# Designing a minibinder against a disulfide oxidoreductase

The site on this disulfide oxidoreductase poses a mixed chemical problem. Much of it is loop, where aromatic rings lie among charged side chains, amides and backbone groups. A binder has to cover the greasy surfaces while compensating the polar groups for any water it displaces. All structures and binding effects described here come from computational prediction, with no laboratory measurement behind them.

Target sequence: MEHVSVVVYGADVICASCVNAPTSKDIYDWLQPLLKRKYPNISFKYTYIDITKDNDNLTDHDLQFIERIEQDELFYPLITMNDEYVADGYIQTKQITRFIDQKLVNE

Starting binder, 66 residues: NALADLLELMRLVAYALQTGEYRESIREIFRVRGRAMSELDSPAEREIVRKQANRAIRVLMILAAQ

The two are predicted to dock like this:
Amino acid sequence: MEHVSVVVYGADVICASCVNAPTSKDIYDWLQPLLKRKYPNISFKYTYIDITKDNDNLTDHDLQFIERIEQDELFYPLITMNDEYVADGYIQTKQITRFIDQKLVNE
Amino acid sequence: NALADLLELMRLVAYALQTGEYRESIREIFRVRGRAMSELDSPAEREIVRKQANRAIRVLMILAAQ
């Protein structure tokens, strides 16, 4: 059974100036009911990777994305689907639905 | 066009510096970046706007943390 692999790369970093901003974990938790509601016929598999921790079993794609965050090319939280970039930093629903509609539904 | 997007980035940074509204400007800069990635046809222009937007965001995040 094929799944769309959804990965959220995040950091548990205290940011005093971000008091009202969602955390990476908040984005991860928010994403699951959103996608279930909007795409009930797509099977998603969710993974949260904390980039500040010692992670086992990272794929080459995971390492590449984490490197881009560490090189300041991407901002956490970073969302990927099937190892493709979806959105980073400030996450909006339309970024996610546009990606799915264009890349997953129309193929 | 790319020039208009770059000018908007400059305006948003200046607004943040003048008012202290760093988080508001950061969110708007992310929106300008997203619009440019979807609307600009030139890969080179998209990359210029992306890099300048990311730079502006990083600067404002540092200032907001102070």

The binder meets the site with its second and third helices. Target residues are always labelled as such, and all others belong to the binder. Each mutant is made from, and compared with, the working design, meaning the best design so far.

## The two helices around target F75 and Y90

The first mutant carries R58L in helix 3, where arginine lies against target D72 and F75 and hydrogen bonds to the backbone of target D72. With R58L, the prediction is that the binder may well bind just as before. Leucine keeps only the packing against target D72, which suggests that the hydrogen bond is dispensable. The starting sequence remains the working design.

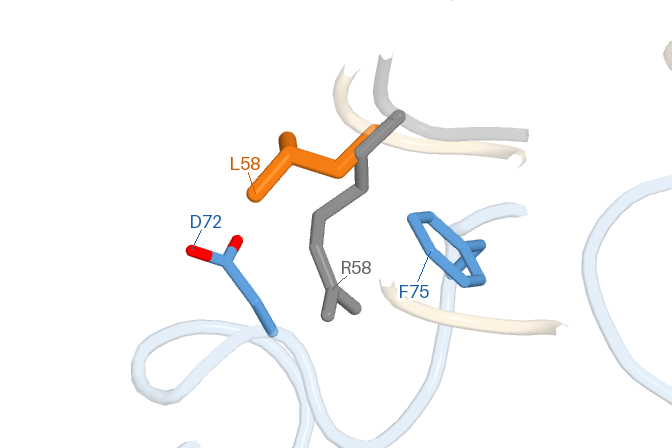
R58L beside target D72 and F75, with the old side chain gray, the new one orange and target residues blue. Throughout, dashed lines are the polar contacts of just the one model drawn; some don't hold up in repeat predictions, and the text doesn't count them.

The next mutant combines R33N and I57V. R33, in helix 2, forms a salt bridge with target D88 and hydrogen bonds to its backbone, while I57, in helix 3, rests on target F75. Following these replacements, the binder is predicted to bind more weakly, and neither is kept. No reliable bound arrangement emerges. Both side chains are shorter, so either may fail to reach its partner.

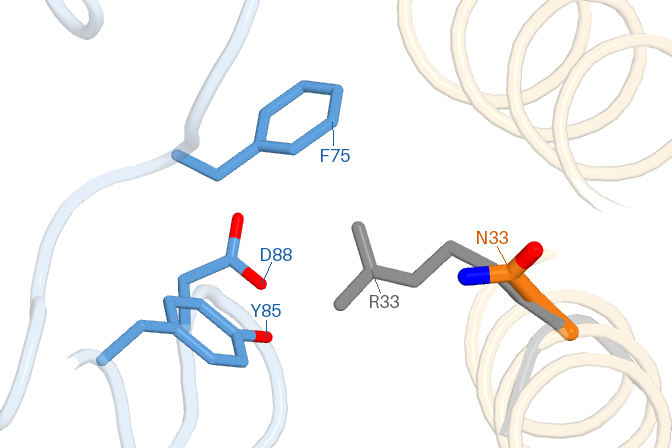
R33N, overlaid on the earlier pose, near target F75, Y85 and D88.

F30R and I62R come together. F30, in helix 2, nestles against target F75, G89 and Y90, whereas I62, in helix 3, has no lasting contact. With both in place, predicted binding is far weaker than for the working design, which stands. The mutant cannot be placed with confidence. Burying a charge between the rings is plausibly costly, though I62R may contribute.

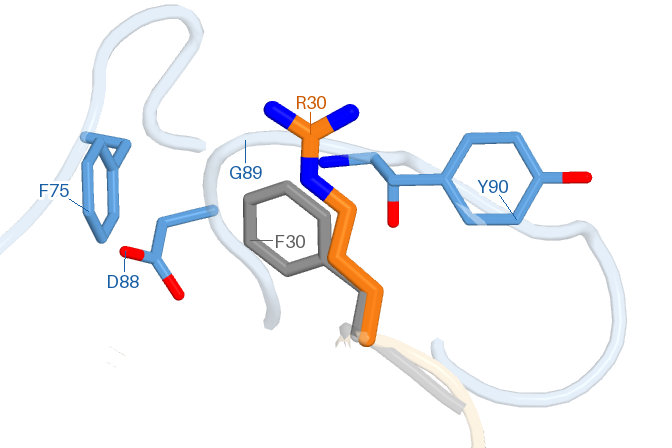
F30R, overlaid on the earlier pose, among target F75, D88, G89 and Y90.

R23H and R31Y replace two helix 2 arginines. R23 hydrogen bonds to the backbone of target S17, and R31 both lies against and hydrogen bonds to target Y90. If edited this way, the binder is expected to bind about as strongly. H23 only grazes target S17 and C18, and Y31 grazes target K94, so the original bonds seem to add little. The working design is unchanged.

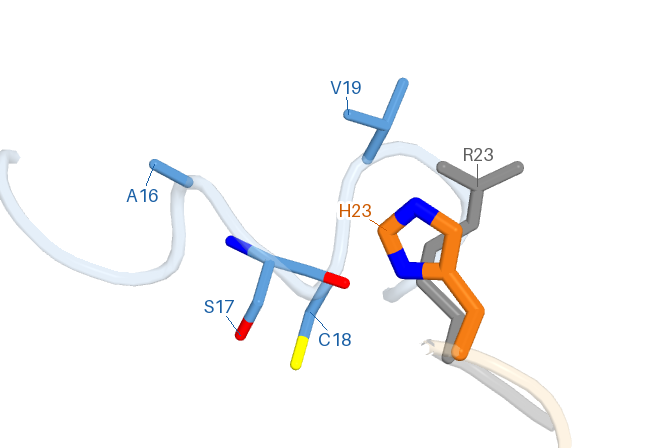
R23H beside target A16, S17, C18 and V19.

In helix 3, one mutant carries R50E, N54Q and A65T. N54 hydrogen bonds to the backbone of target E73 and touches target F75, while R50 and A65 merely brush target E73 and S17, respectively. With this trio, the binder may well bind far less avidly, by prediction, and it is set aside. Its placement is uncertain. E50 might repel target E73, or glutamine might be too long for the backbone bond.

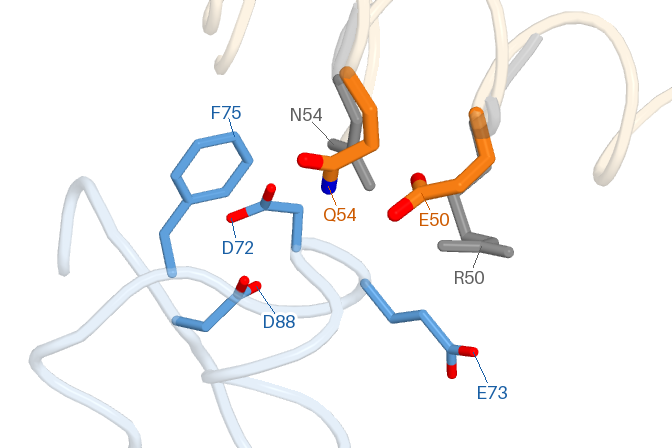
N54Q and R50E, overlaid on the earlier pose, near target D72, E73, F75 and D88.

## The rim of the site

G34D adds a side chain in helix 2, where glycine makes no steady contact. Following G34D, the binder is predicted to bind more strongly, and this mutant becomes the working design. D34 hydrogen bonds to target Q95, which apparently outweighs the cost of approaching the negative charge of target D88.

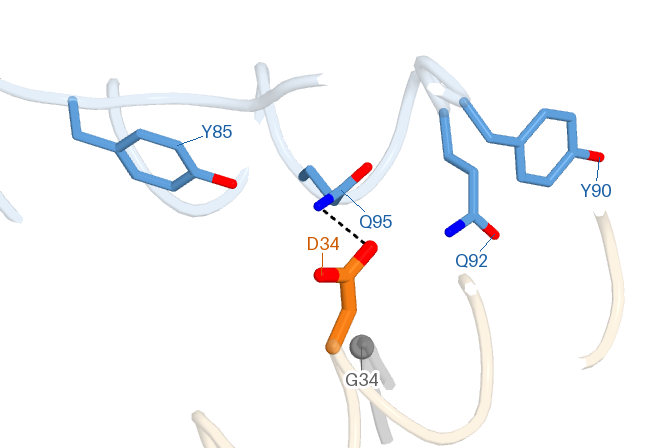
G34D among target Y85, Y90, Q92 and Q95.

R31N and M61Q replace the arginine bonded to target Y90 and a helix 3 methionine resting on target F75. With both in place, computed binding is about the same as for the working design, so the pair is not adopted. N31 hydrogen bonds to target Q92, Q61 scarcely reaches target F75, and R58 loses its backbone bond to target D72. Gains and losses may cancel.

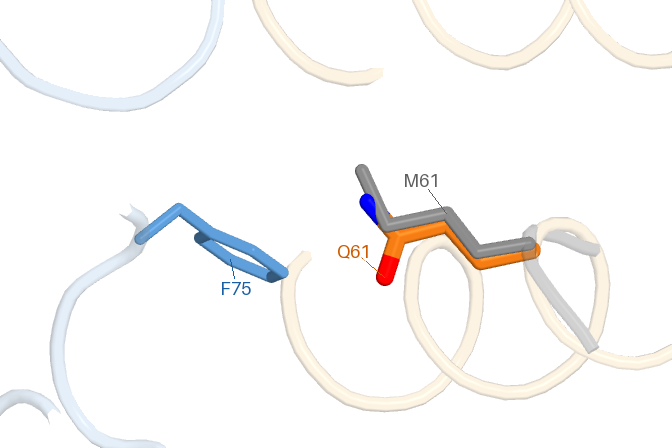
M61Q beside target F75.

M61Q next appears with R23A and S38E, both in helix 2. Beforehand, M61 rests on target F75, while R23 and S38 only skim target A21 and R98, respectively. If given all three, the binder is expected to bind more strongly, and they are carried forward. E38 forms a salt bridge with target R98, Q61 lies against target F75, and A64 settles on target S17, which A23 brushes. R50 and R58 lose hydrogen bonds to the target backbone, and R58 leaves target F75. The new charge pair may help, but its contribution is not isolated.

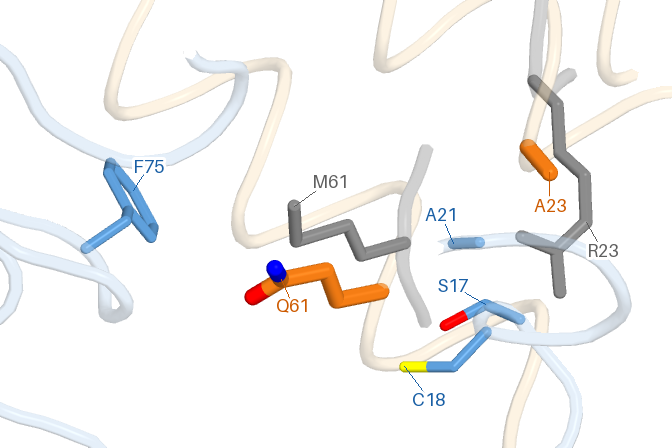
M61Q and R23A near target S17, C18, A21 and F75.

D34G and Q61F replace the aspartate bonded to target Q95 and the glutamine on target F75. With these, the binder may well bind far less avidly, according to the prediction, and both are dropped. F61 contacts target C18 and F75, A23 meets target V19, and R58 regains its backbone bond. However, G34 has no stable partner and A64 leaves target S17. Losing the aspartate is a likely cause, given its earlier effect alone, though the bulky ring may share the blame.

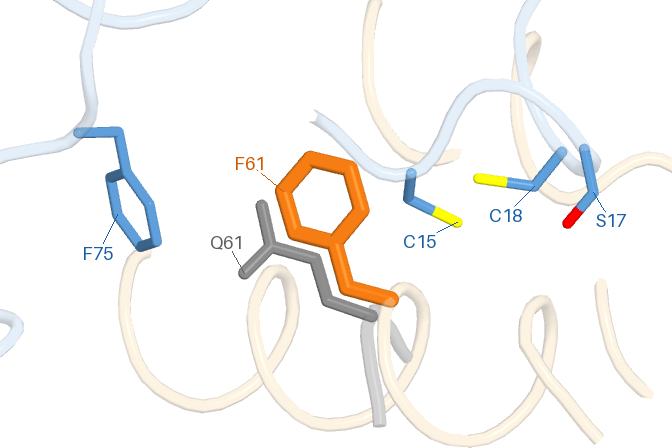
Q61F among target C15, S17, C18 and F75.

R31N is now paired with R58K. R31 touches and hydrogen bonds to target Y90, and R58 at this stage lies against target D72 in a salt bridge. Following these replacements, the binder is predicted to bind more strongly, and both enter the working design. N31 stays against target Y90 while bonding to target Q92, and K58 preserves the salt bridge. The small amide may suit this spot by serving two neighbours, although either replacement could supply the gain.

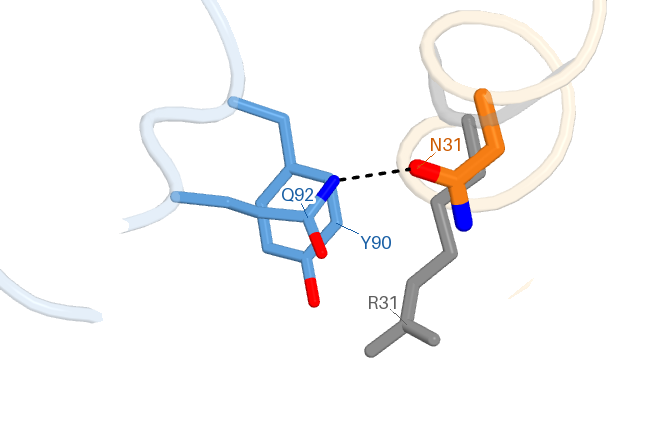
R31N beside target Y90 and Q92.

## The aromatic patch and its polar neighbours

F30S exchanges the ring that contacts target F75, G89 and Y90 for a small hydroxyl side chain. With F30S in place, modelled binding is far weaker than for the working design, and F30 stays. No trustworthy pose is found, probably because serine cannot fill the nonpolar space that the ring occupies.

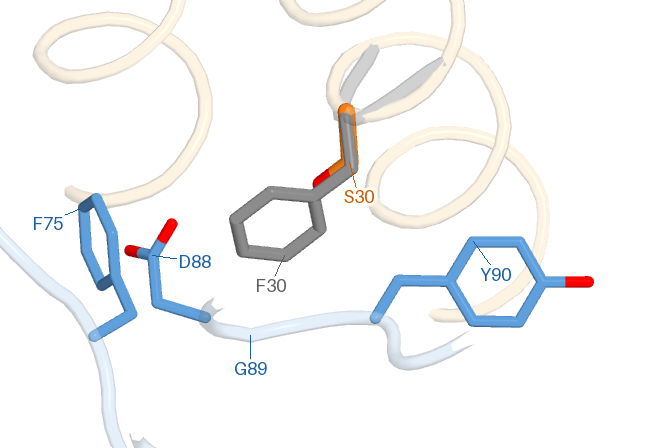
F30S, overlaid on the earlier pose, among target F75, D88, G89 and Y90.

N31S and N54I replace two asparagines. N31 engages target Y90 and Q92, and N54 engages target F75 and the backbone of target E73. If so edited, the binder is expected to bind far less strongly, and the mutant is discarded. S31 hardly reaches its partners, I54 touches target E73 and F75 without a hydrogen bond, and Q61 loses its contact with target F75. Packing apparently cannot stand in for the amide bonds, though the two effects are not separable.

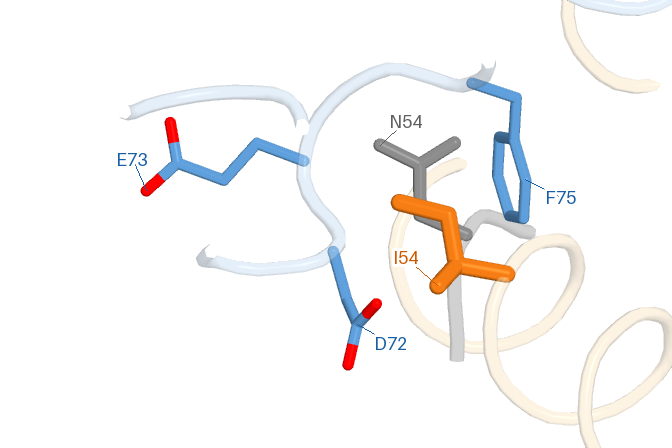
N54I near target D72, E73 and F75.

Q61N shortens by one carbon the side chain lying on target F75. With Q61N, the prediction is that the binder may well bind less avidly, so glutamine remains. N61 instead hydrogen bonds to target S17, which seems a poor trade for covering the ring.

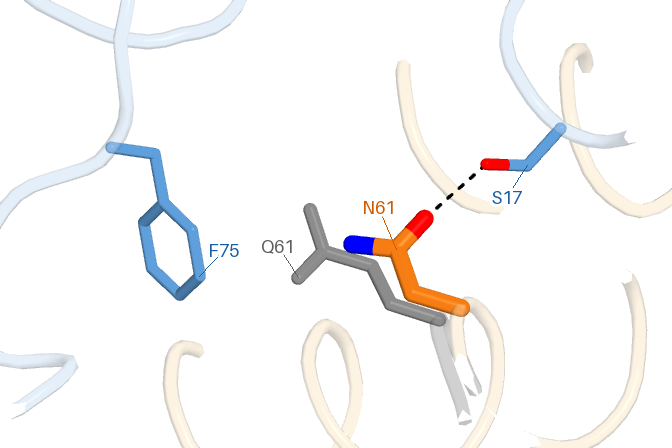
Q61N beside target S17 and F75.

R33K changes the residue that holds target D88 by both side chain and backbone. Following R33K, the binder is predicted to bind far more weakly, and arginine is retained. K33 makes only glancing contact with target F75 and D88, while D34 abandons target Q95 for a salt bridge with target R98. Charge alone appears insufficient: arginine's flat guanidinium can donate hydrogen bonds across a span that lysine's single amine cannot.

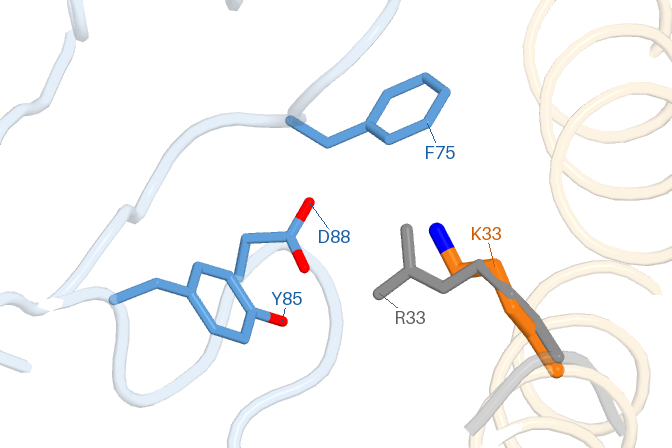
R33K near target F75, Y85 and D88.

F30L puts an aliphatic group where the ring meets target F75, G89 and Y90. With F30L in place, computed binding is far weaker than for the working design, which keeps F30. Leucine reaches target G89 and Y90 but misses target F75, and R33 loses its backbone bond to target D88. The position seems to need the size and shape of the ring as well as its hydrophobicity.

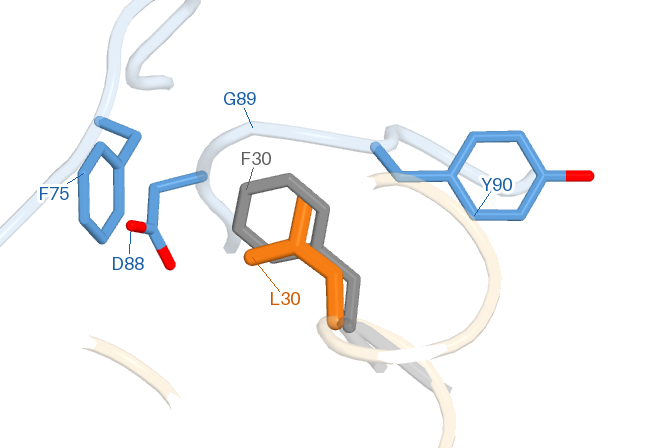
F30L among target F75, D88, G89 and Y90.

## The flanks of helices 2 and 3

D34G and K58L replace the hydrogen bond partner of target Q95 and the salt bridge partner of target D72. If given both, the binder is expected to bind far less strongly, and neither is kept. L58 lies against target D72 and F75, G34 makes no lasting contact, and N31 slips off target Y90. Since leucine at 58 is tolerated in the starting design, D34G is the likelier cause.

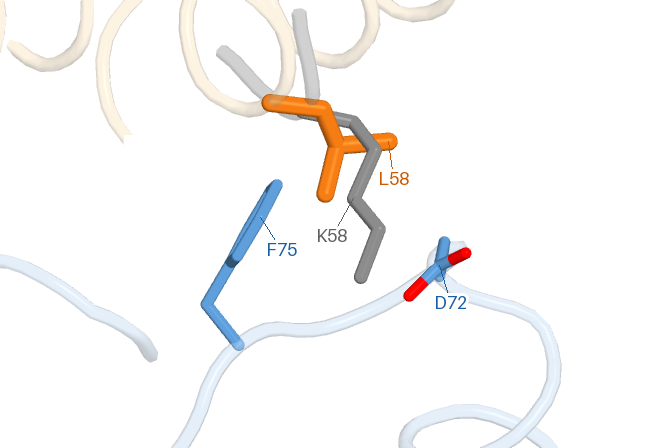
K58L beside target D72 and F75.

A4P alters a helix 1 residue with no steady target contact, and E38L replaces the glutamate paired with target R98. With the two, the binder may well bind more avidly, by prediction, and this becomes the working design. P4 also lacks a steady contact, while L38 rests against target R98. Arginine has a hydrocarbon stem that leucine could cover, although an indirect effect of proline cannot be excluded.

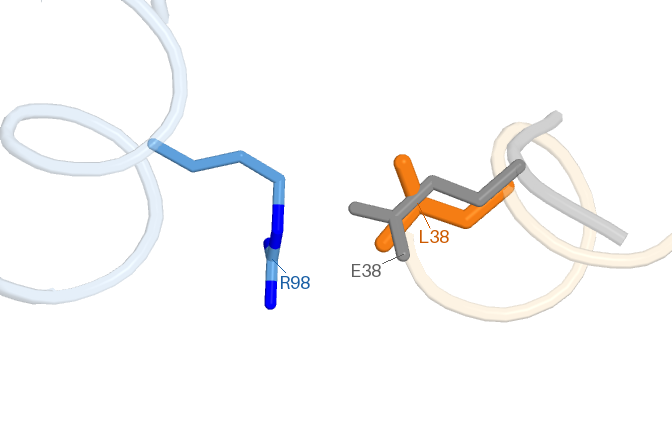
E38L beside target R98.

R27W and R50Y introduce aromatic rings where R27, in helix 2, leans on target Y90 and R50 just brushes target E73. Following these replacements, the binder is predicted to bind far more weakly, and the working design stands. No dependable pose results, so contacts cannot explain the loss.

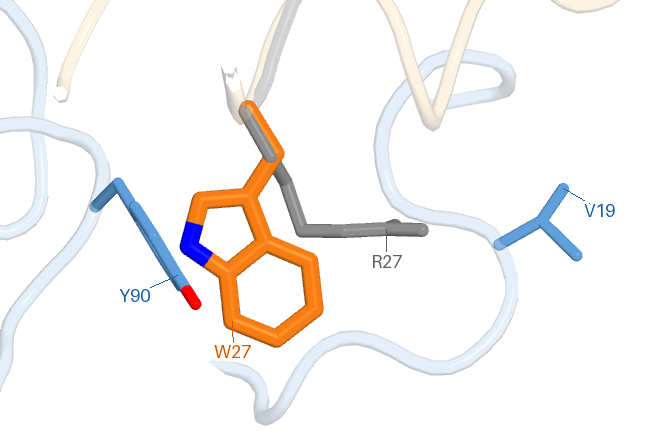
R27W, overlaid on the earlier pose, near target V19 and Y90.

## The whole interface

The best design carries A4P, R23A, R31N, G34D, S38L, R58K and M61Q relative to the start. It is predicted to bind far more strongly than the starting binder, through a confidently modelled interface.

Final sequence: NALPDLLELMRLVAYALQTGEYAESIREIFNVRDRAMLELDSPAEREIVRKQANRAIKVLQILAAQ

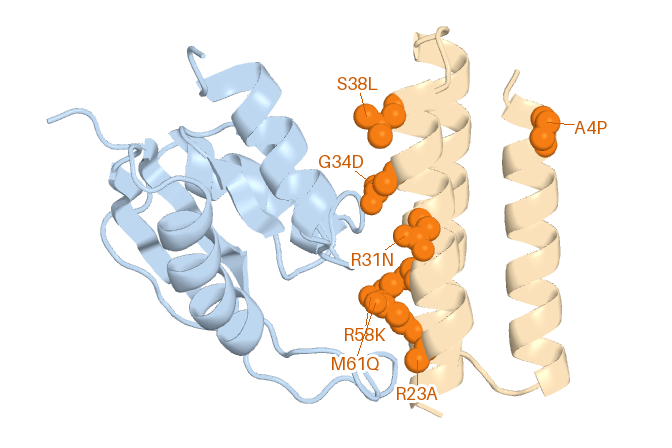
The final complex, with the target pale blue, the binder pale orange and side chains that differ from the start as orange spheres.

The predictions favor a binder built around phenylalanine at 30, spanning target F75, G89 and Y90, and arginine at 33, holding target D88. They also favor aspartate at 34 for target Q95, and glutamine over asparagine at 61 for target F75. Single replacements support each of these choices.

Evidence from combined replacements is less direct. It favors R27 and N31 against target Y90, N54 at the backbone of target E73, I57 on target F75, K58 beside target D72 and L38 against target R98. Position 23 appears tolerant.

The predictions disfavor a smaller or charged residue at 30, lysine at 33 and a return to glycine at 34. Near the centre of this site, preserving only charge or hydrophobicity appears insufficient, and the favored side chains also have the reach and shape to meet their partners.